Fitting a nanobody to the surface of a transcriptional regulator

A protein surface that mixes aromatic and aliphatic side chains with polar and charged ones poses a chemical problem: a binder must cover nonpolar groups without stranding polar groups away from water. The target here, a transcriptional regulator or possibly one domain of it, presents such a site across helices, strands and loops. The binder is a nanobody. All the structures and binding outcomes described here come from computation, not measurement.

The target sequence is: MSHRTPTDILVLHAVRVLGYAETARIAARFALPAEIAAEHLLDAQARGWVSHTAFAGDSGWSLTETGKMQGERLLAAELDRYGTRAVVVQVHRDFLPHNVTVADACTAWQLAEIGIGEDTGTIDETITRLAAAAHALAELEARLVAEMDRFAGYHQRFAYALERARTDPAWITATDRDSCHRVWFEFHEDLIASLGLTR

The starting nanobody is: QVQLVESGGGLVQPGGSLRLSCAASGFIFPNHDMNWYRQVPGQGLEWVTSIYADGSTDYADSVKGRFTVSRDNPKSTVSLQMNSLKPEDTGVYYCMAVSIHLPGLGHWGQGTQVTVSS

Predicted starting complex, target first:
């Protein structure tokens, strides 16, 4: 039986895994009503767990250090309550070799795309490496979702971005969308937050 | 739209100094770690120095003691003071920004040429 995470934890966790985002994107991350997400964000702000900042026409919510600690405490309690820590630990261990591949592929592609350095990455090579990572992500996600609902959706988002990258390579690394790299790093951040680790 | 524009490169004699600047726009500058990389002719891209969002710095061994990196968050700029320049420092210097919220993926400038030769 897959466990559901409470809404207040999901809102705080959405800020963590998105890093910096406005209320609408935070609400959408776990399919929450926008008004509910907004109320939880204001409560978290009052407690000093999140801050809202604006710069150069951009704005959004991010975690404070206290909010990061509180979020990790809440997720750790969730893992202990449902006895799911061992599964998440194993998934993180199995994730790490794939993370090296994805990080290397995305870096090589970005440098090639913008013309920095020697010509070392092609779009076809990059897509091949990321397709292997997509397959691994599907397996890792399935193990997590068997235990906890909040881990759902990473493979679908990654695969969508990868398919889009075949005709628009910006979907590999662009930061203004759910690119392959952005979804992958979000998944890594989710594992780190769940286990209270550092990168 | 994200932009990083490097300036301050040029031709300088061994033992001379240069100051590079990187002007940033289109992102939340205080939320980014800032980096300098260089492309040495015939070699790969080499990390030179970082200045983190919290103001702390780190340097490659080959430049430590000779180079000083600094940032000005209100002006969205990073500077690299390069002293006691050597022919080995010749290359294209790139500014690179990484979000503290999405590490490992960066925004790159177009680079500025530094040539150390007599």
């Amino acid at each position: 039986m897959s466990h559901r995470t409470p809404t207040d934890i999901l809102v705080l966790h959405a800020v963590r895994v998105l890093g910096y985002a406005e209320t609408a994107r935070i609400a959408a991350r776990f399919a929450l009503p926008a008004e509910i997400a907004a109320e939880h964000l204001l409560d978290a702000q009052a407690r000093g767990w999140v801050s809202h900042t604006a710069f150069a026409g951009d704005s959004g919510w991010s975690l404070t250090e206290t909010g990061k600690m509180q979020g990790e405490r809440l997720l750790a309690a969730e893992l202990d309550r449902y006895g799911t820590r061992a599964v998440v630990v194993q998934v993180h261990r199995d994730f790490l070799p794939h993370n090296v591949t994805v990080a290397d592929a995305c870096t090589a592609w970005q440098l090639a795309e913008i013309g920095i350095g020697e010509d070392t990455g092609t779009i076809d090579e990059t897509i091949t490496r990321l397709a292997a990572a997509a397959h691994a992500l599907a397996e890792l996600e399935a193990r997590l979702v068997a235990e906890m609902d909040r881990f759902a959706g990473y493979h679908q988002r990654f695969a969508y971005a990868l398919e889009r990258a075949r005709t628009d390579p910006a979907w590999i690394t662009a930061t203004d969308r759910d690119s392959c790299h952005r979804v992958w790093f979000e998944f890594h951040e989710d594992l780190i937050a769940s286990l209270g680790l550092t990168r | 739209q994200v932009q990083l524009v490097e300036s301050g490169g040029g031709l300088v004699q061994p033992g001379g100094s240069l100051r590079l600047s990187c002007a940033a726009s289109g992102f939340i500058f205080p939320n980014h770690d800032m980096n300098w990389y260089r492309q040495v002719p015939g070699q790969g891209l080499e990390w030179v120095t970082s200045i983190y969002a919290d103001g702390s710095t780190d340097y490659a061994d080959s430049v430590k003691g000779r180079f000083t990196v600094s940032r000005d968050n209100p002006k969205s700029t990073v500077s690299l003071q390069m002293n006691s320049l050597k022919p080995e420092d010749t290359g294209v210097y790139y500014c690179m920004a990484v979000s503290i919220h999405l590490p490992g993926l960066g925004h790159w400038g177009q680079g500025t040429q530094v040539t150390v030769s007599s």

Residues are numbered sequentially along each chain, not by an antibody scheme, and belong to the nanobody unless marked as the target's. At the outset, the CDR1 loop lies against target Y20 and F55, the CDR3 loop meets residues including target Y20, Q110, H181 and F185, and the framework covers target L111, I114 and I116. Each variant is made from, and compared with, the best design so far, called the parent sequence.

The first replacement, G104R, puts arginine in place of a CDR3 glycine that only grazes target T107. The variant is predicted to bind worse and is set aside. The model cannot place it reliably, so there are no new contacts to interpret. The loop may need glycine's small size or backbone freedom.

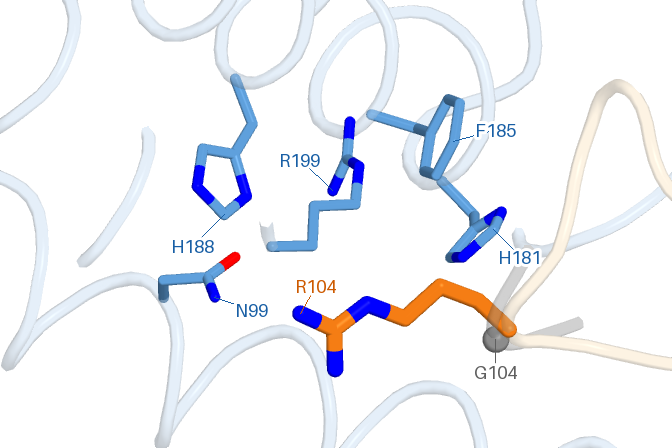
G104R is shown near target H181, F185 and H188, with the old residue in gray, the new side chain in orange and target residues in blue. These views use one predicted model apiece and draw its polar contacts as dashes; the description keeps to bonds found in a majority of the models.

L105D exchanges a leucine resting against target Q110, T173 and H181 for aspartate. This is a far poorer predicted binder, and leucine stays. No dependable bound arrangement emerges. Aspartate is costly to remove from water, which probably makes it a poor substitute for a sheltered hydrocarbon.

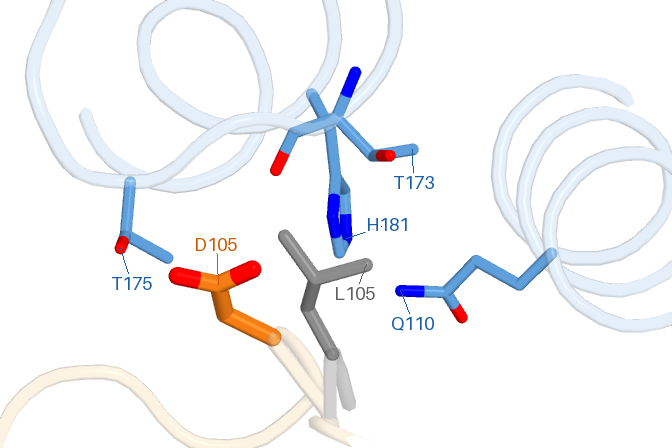
L105D is shown with target Q110, T173, T175 and H181.

In CDR1, I28V shortens a side chain that touches target Y20 and F55. The variant is predicted to bind better and becomes the parent sequence. Valine keeps the contact with target F55 and here meets target D58 in place of Y20. It retains isoleucine's branched, nonpolar character with one carbon fewer, and may simply fit more easily.

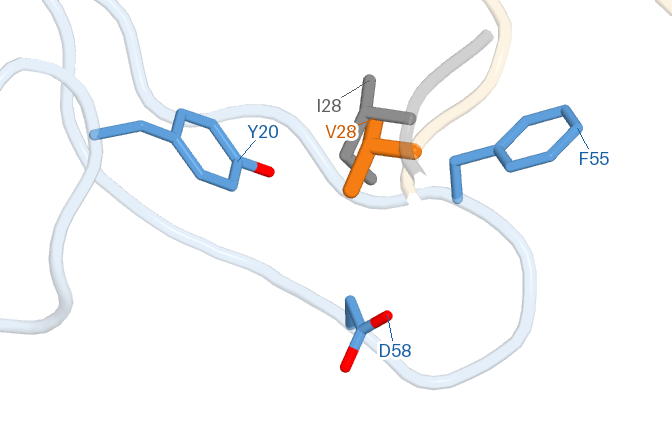
I28V is shown with target Y20, F55 and D58.

L102A trims a CDR3 leucine that, in this parent sequence, lies against target R182 and F185. By the model, the variant is less likely to bind, and it is dropped. Alanine still reaches target F185 but not R182, suggesting that a methyl group covers too little of this surface.

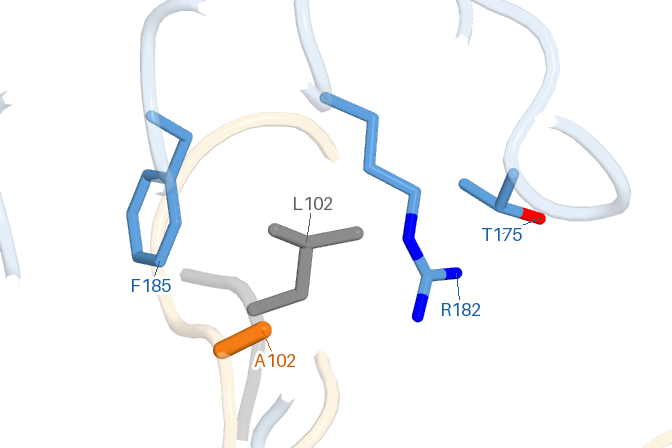
L102A is shown with target T175, R182 and F185.

The neighboring proline also touches target F185, and P103L replaces it with leucine. Predicted binding is worse, so proline remains. The leucine contacts target R199 instead, and H101 loses its hydrogen bond to the backbone of target G19. An effect two residues away suggests that proline's ring, which restricts backbone rotation, helps to shape the loop.

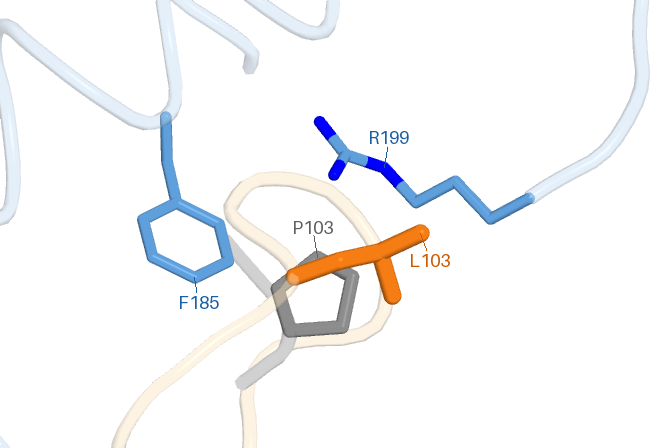
P103L is shown with target F185 and R199.

L105I moves the branch point of a side chain now in contact with target C106, T107, T173 and H181. Predicted binding is essentially unchanged, and the parent sequence is retained. Isoleucine keeps most of these neighbors, trading target T107 for Q110. Set beside the aspartate result, this implies that nonpolar character matters more here than exact shape.

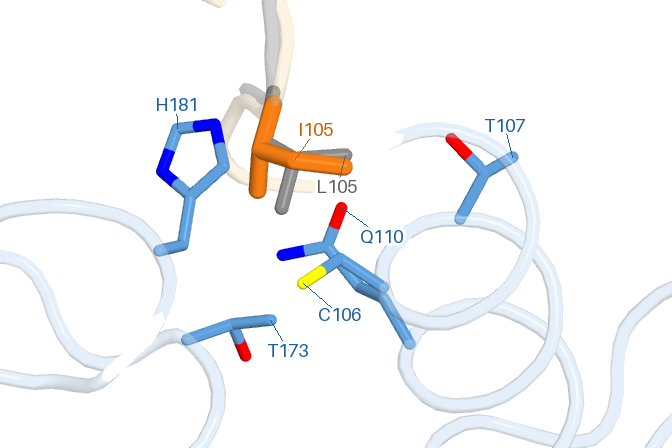
L105I is shown with target C106, T107, Q110, T173 and H181.

P103R substitutes a long, positively charged side chain for the proline beside target F185. The result is a poorer predicted binder and is not kept. Arginine makes only glancing contact with target F185 and R199. Since leucine and arginine differ so much chemically, their shared problem is probably the loss of proline itself.

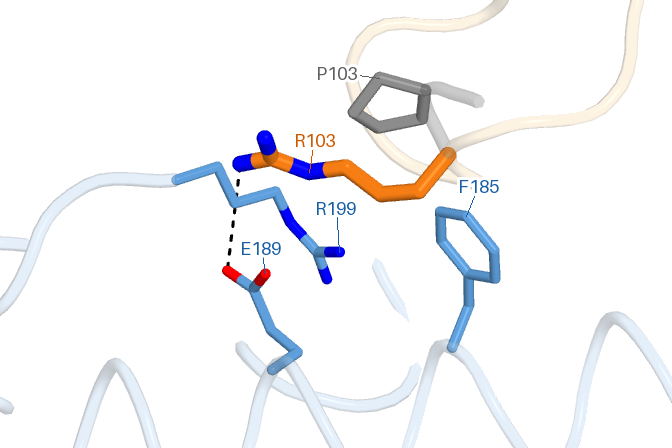
P103R is shown with target F185, E189 and R199.

P30D places aspartate where a CDR1 proline sits against target F55. This variant is predicted to bind worse and is discarded. Aspartate finds no lasting partner, and F29 also loses touch with target F55. Farther away, H101 gains contact with target S62 but loses its hydrogen bond to target G19. The proline probably both supplies nonpolar surface and positions its neighbor.

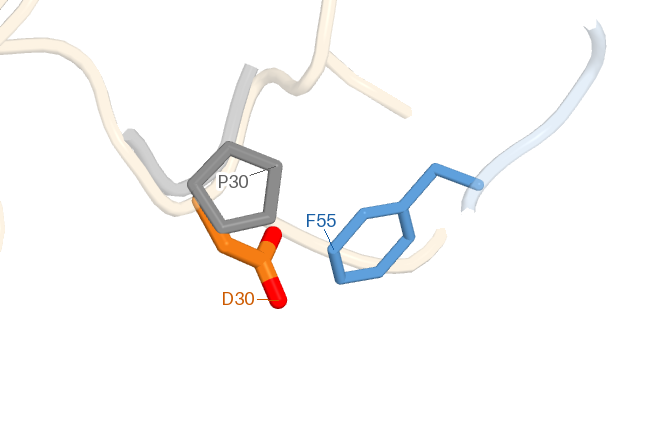
P30D is shown with target F55.

H101F replaces a histidine that lies against target G19 and Y20 and hydrogen-bonds to the backbone of that glycine. The variant is a better predicted binder, and F101 is carried forward. Phenylalanine keeps both neighbors and adds target S62, while L102 gains contact with target T175. The new ring cannot form the hydrogen bond, but its larger nonpolar face apparently more than compensates. An interface hydrogen bond often yields little net energy, because both partners must first give up water.

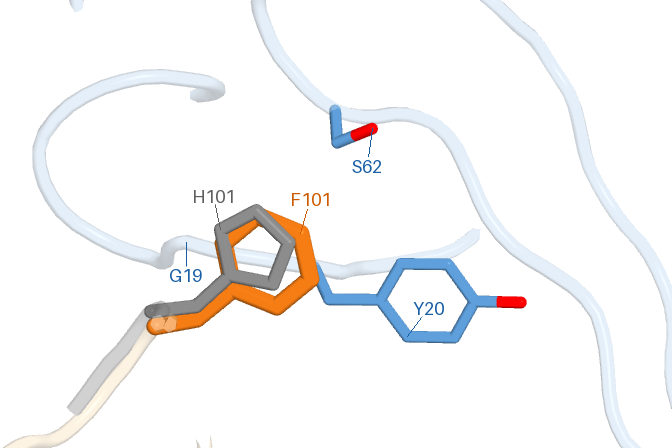
H101F is shown with target G19, Y20 and S62.

F29N converts a phenylalanine adjoining target F55 into a small polar amide. The model makes this variant less likely to bind, so F29 is retained. Asparagine only brushes target F55, and the likely cost is the loss of contact between two aromatic rings.

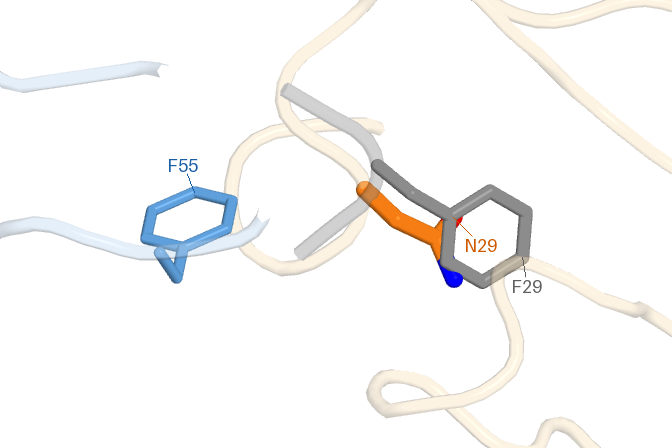
F29N is shown with target F55.

H107N introduces the same amide in CDR3, where histidine both touches and hydrogen-bonds to target T175. The variant is predicted to bind better and takes over as the parent sequence. Asparagine preserves the hydrogen bond. Elsewhere, framework Q39 meets target I116, while L102 leaves target H181 and L105 leaves target C106 and T107. A smaller residue may let the nanobody settle differently, although these mixed changes give no clear explanation.

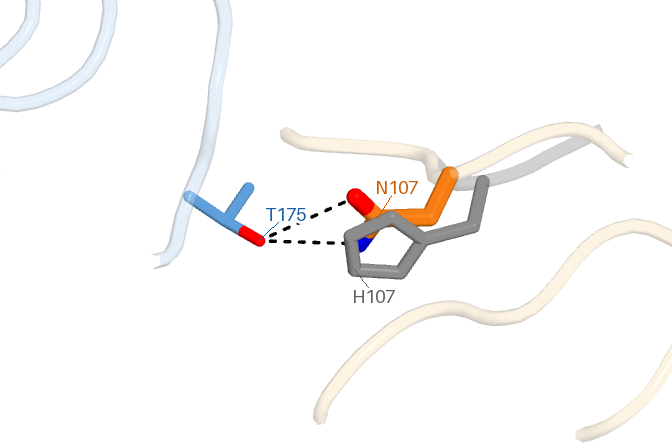
H107N is shown with target T175.

L105D is now made in this parent sequence, where the leucine contacts target T175, H181, R182 and F185. Predicted binding is far worse, and the variant is rejected. Once again the model finds no trustworthy placement. The same result in two backgrounds strengthens the inference that this part of the target cannot accommodate a carboxylate.

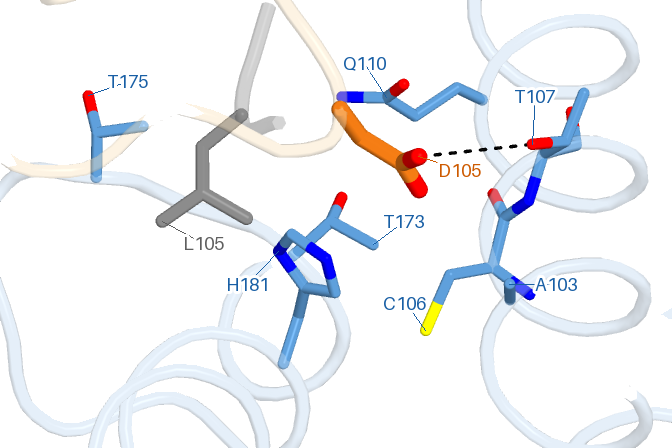
L105D is shown with target C106, T107, Q110, T175 and H181.

L102D brings aspartate to the position where leucine touches target R182 and F185. The variant is a poorer predicted binder, leaving the parent sequence as it was. Aspartate forms a salt bridge with target R182 and still meets F185, while framework Y94 loses contact with target I114. The charge pair probably fails to repay the cost of dehydrating aspartate and giving up leucine's nonpolar surface.

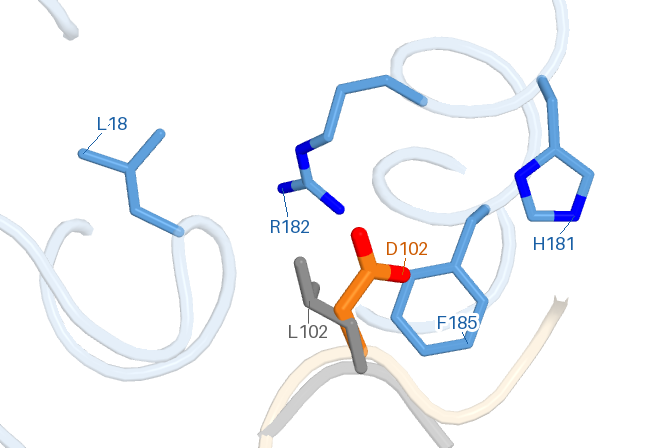
L102D is shown with target L18, H181, R182 and F185.

F101L puts an aliphatic side chain in place of the ring lying against target G19, Y20 and S62. By the model, this variant is far less likely to bind, and phenylalanine stays. Leucine merely skims target G19 and S62 and no longer reaches Y20. Contacts shift across the interface: L105 and W108 gain some, Q39 and Y94 lose some, and N107 loses its hydrogen bond to target T175. Hydrophobicity alone seems insufficient at position 101, where a flat ring appears to be important.

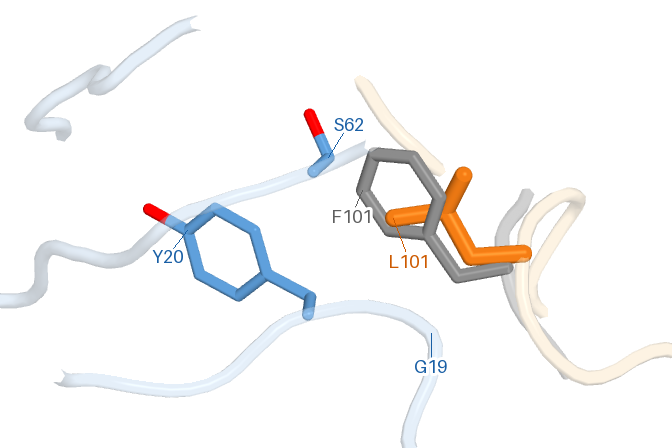
F101L is shown with target G19, Y20 and S62.

G106K adds a lysine side chain at a glycine whose backbone hydrogen-bonds to target Q110. Predicted binding improves, and K106 enters the parent sequence. The backbone bond persists and lysine makes no new contact, so the contacts do not explain the gain. One possibility is that a residue less flexible than glycine steadies the loop.

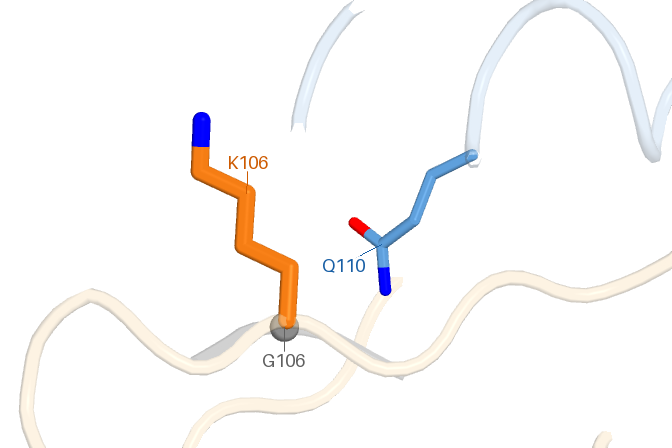
G106K is shown with target Q110.

L102Y enlarges a leucine whose partner is now target F185. The variant is predicted to bind worse and is not adopted. Tyrosine touches target L18, G19, R182 and F185 and hydrogen-bonds to the target's L18 backbone and R182, while W108 loses its hydrogen bond to target Q110. Added contacts evidently do not guarantee improvement. Taken with alanine and aspartate, this result suggests that the position suits a medium-sized nonpolar side chain.

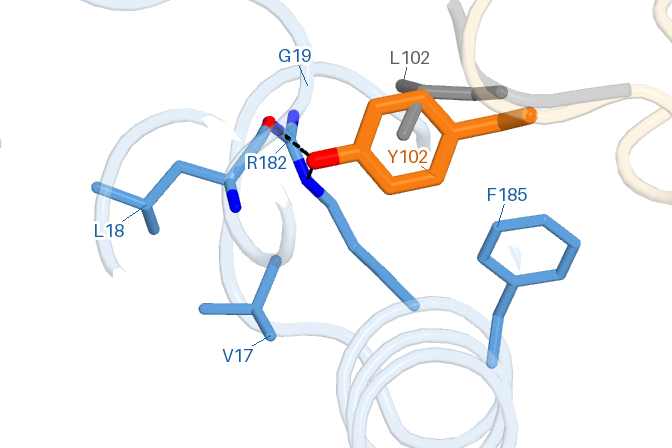
L102Y is shown with target L18, G19, R182 and F185.

K106S exchanges the lysine, bonded through its backbone to target Q110, for serine. The two designs are about equally likely to bind, by the model, and lysine is kept. Serine maintains the backbone bond, L102 regains target R182, and W108 loses its hydrogen bond to target Q110. Lysine's charge thus appears unnecessary, consistent with a benefit from replacing glycine. The W108 bond also seems dispensable, so its loss is unlikely to explain the tyrosine result alone.

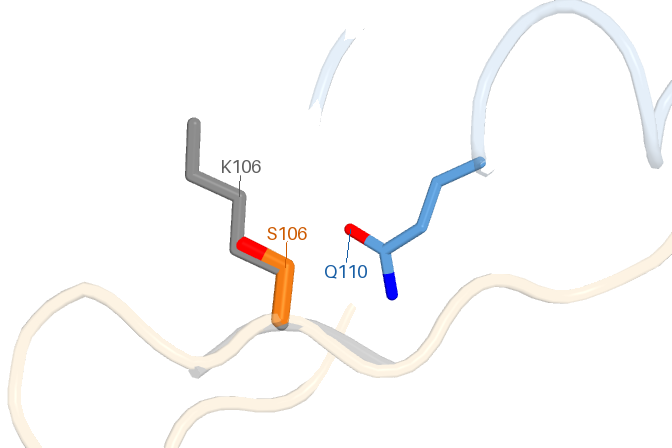
K106S is shown with target Q110.

N107V substitutes valine for the asparagine that hydrogen-bonds to target T175. Predicted binding stays about the same, and asparagine remains. Valine scarcely reaches target T175. Meanwhile V2 gains contact with target D176, L105 leaves target T175, and W108 loses its hydrogen bond to target Q110. The bond at position 107 therefore seems inessential, and asparagine's advantage over histidine may lie in its smaller size.

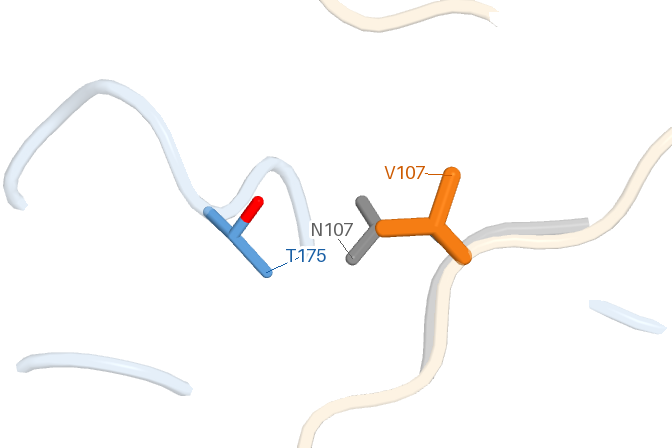
N107V is shown with target T175.

The best design combines I28V, H101F, G106K and H107N. It is predicted to bind far better than the starting nanobody, and its interface is modelled with confidence.

Its sequence is: QVQLVESGGGLVQPGGSLRLSCAASGFVFPNHDMNWYRQVPGQGLEWVTSIYADGSTDYADSVKGRFTVSRDNPKSTVSLQMNSLKPEDTGVYYCMAVSIFLPGLKNWGQGTQVTVSS

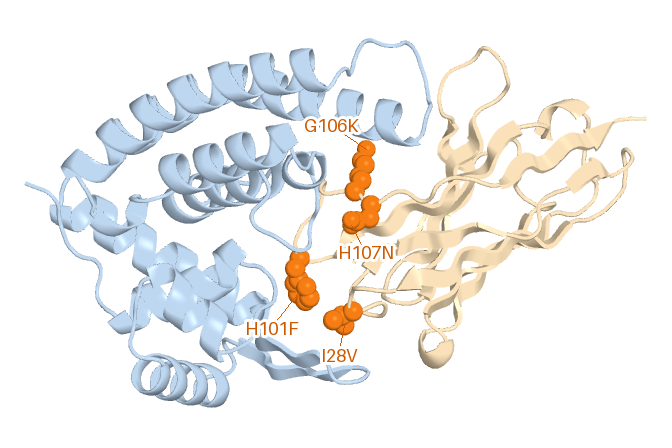
The whole complex is shown with the target in pale blue, the nanobody in pale orange and the side chains that differ from the start as orange spheres.

Against this target, the predictions favor a largely nonpolar interface presented by well-shaped loops. In CDR1, they favor a compact valine at 28, an aromatic ring at 29 and proline at 30, all gathered around target F55. In CDR3, they favor phenylalanine at 101 against target G19, Y20 and S62, leucine at 102 and proline at 103 against target F185, glycine at 104, and leucine or isoleucine at 105 beside target H181. Position 106 bonds to target Q110 through its backbone and accepts lysine or serine, while 107 accepts a modest side chain, asparagine or valine, near target T175. Framework Q39, L45, Y94 and W108 together cover target L111, I114 and I116, although their preferences are untested.

Above all, the predictions argue against aspartate at 105 and against exchanging the ring at 101 for leucine. They also disfavor replacing either interface proline, putting arginine at 104 or a small polar residue at 29, and giving up leucine at 102, even in return for a salt bridge or extra hydrogen bonds.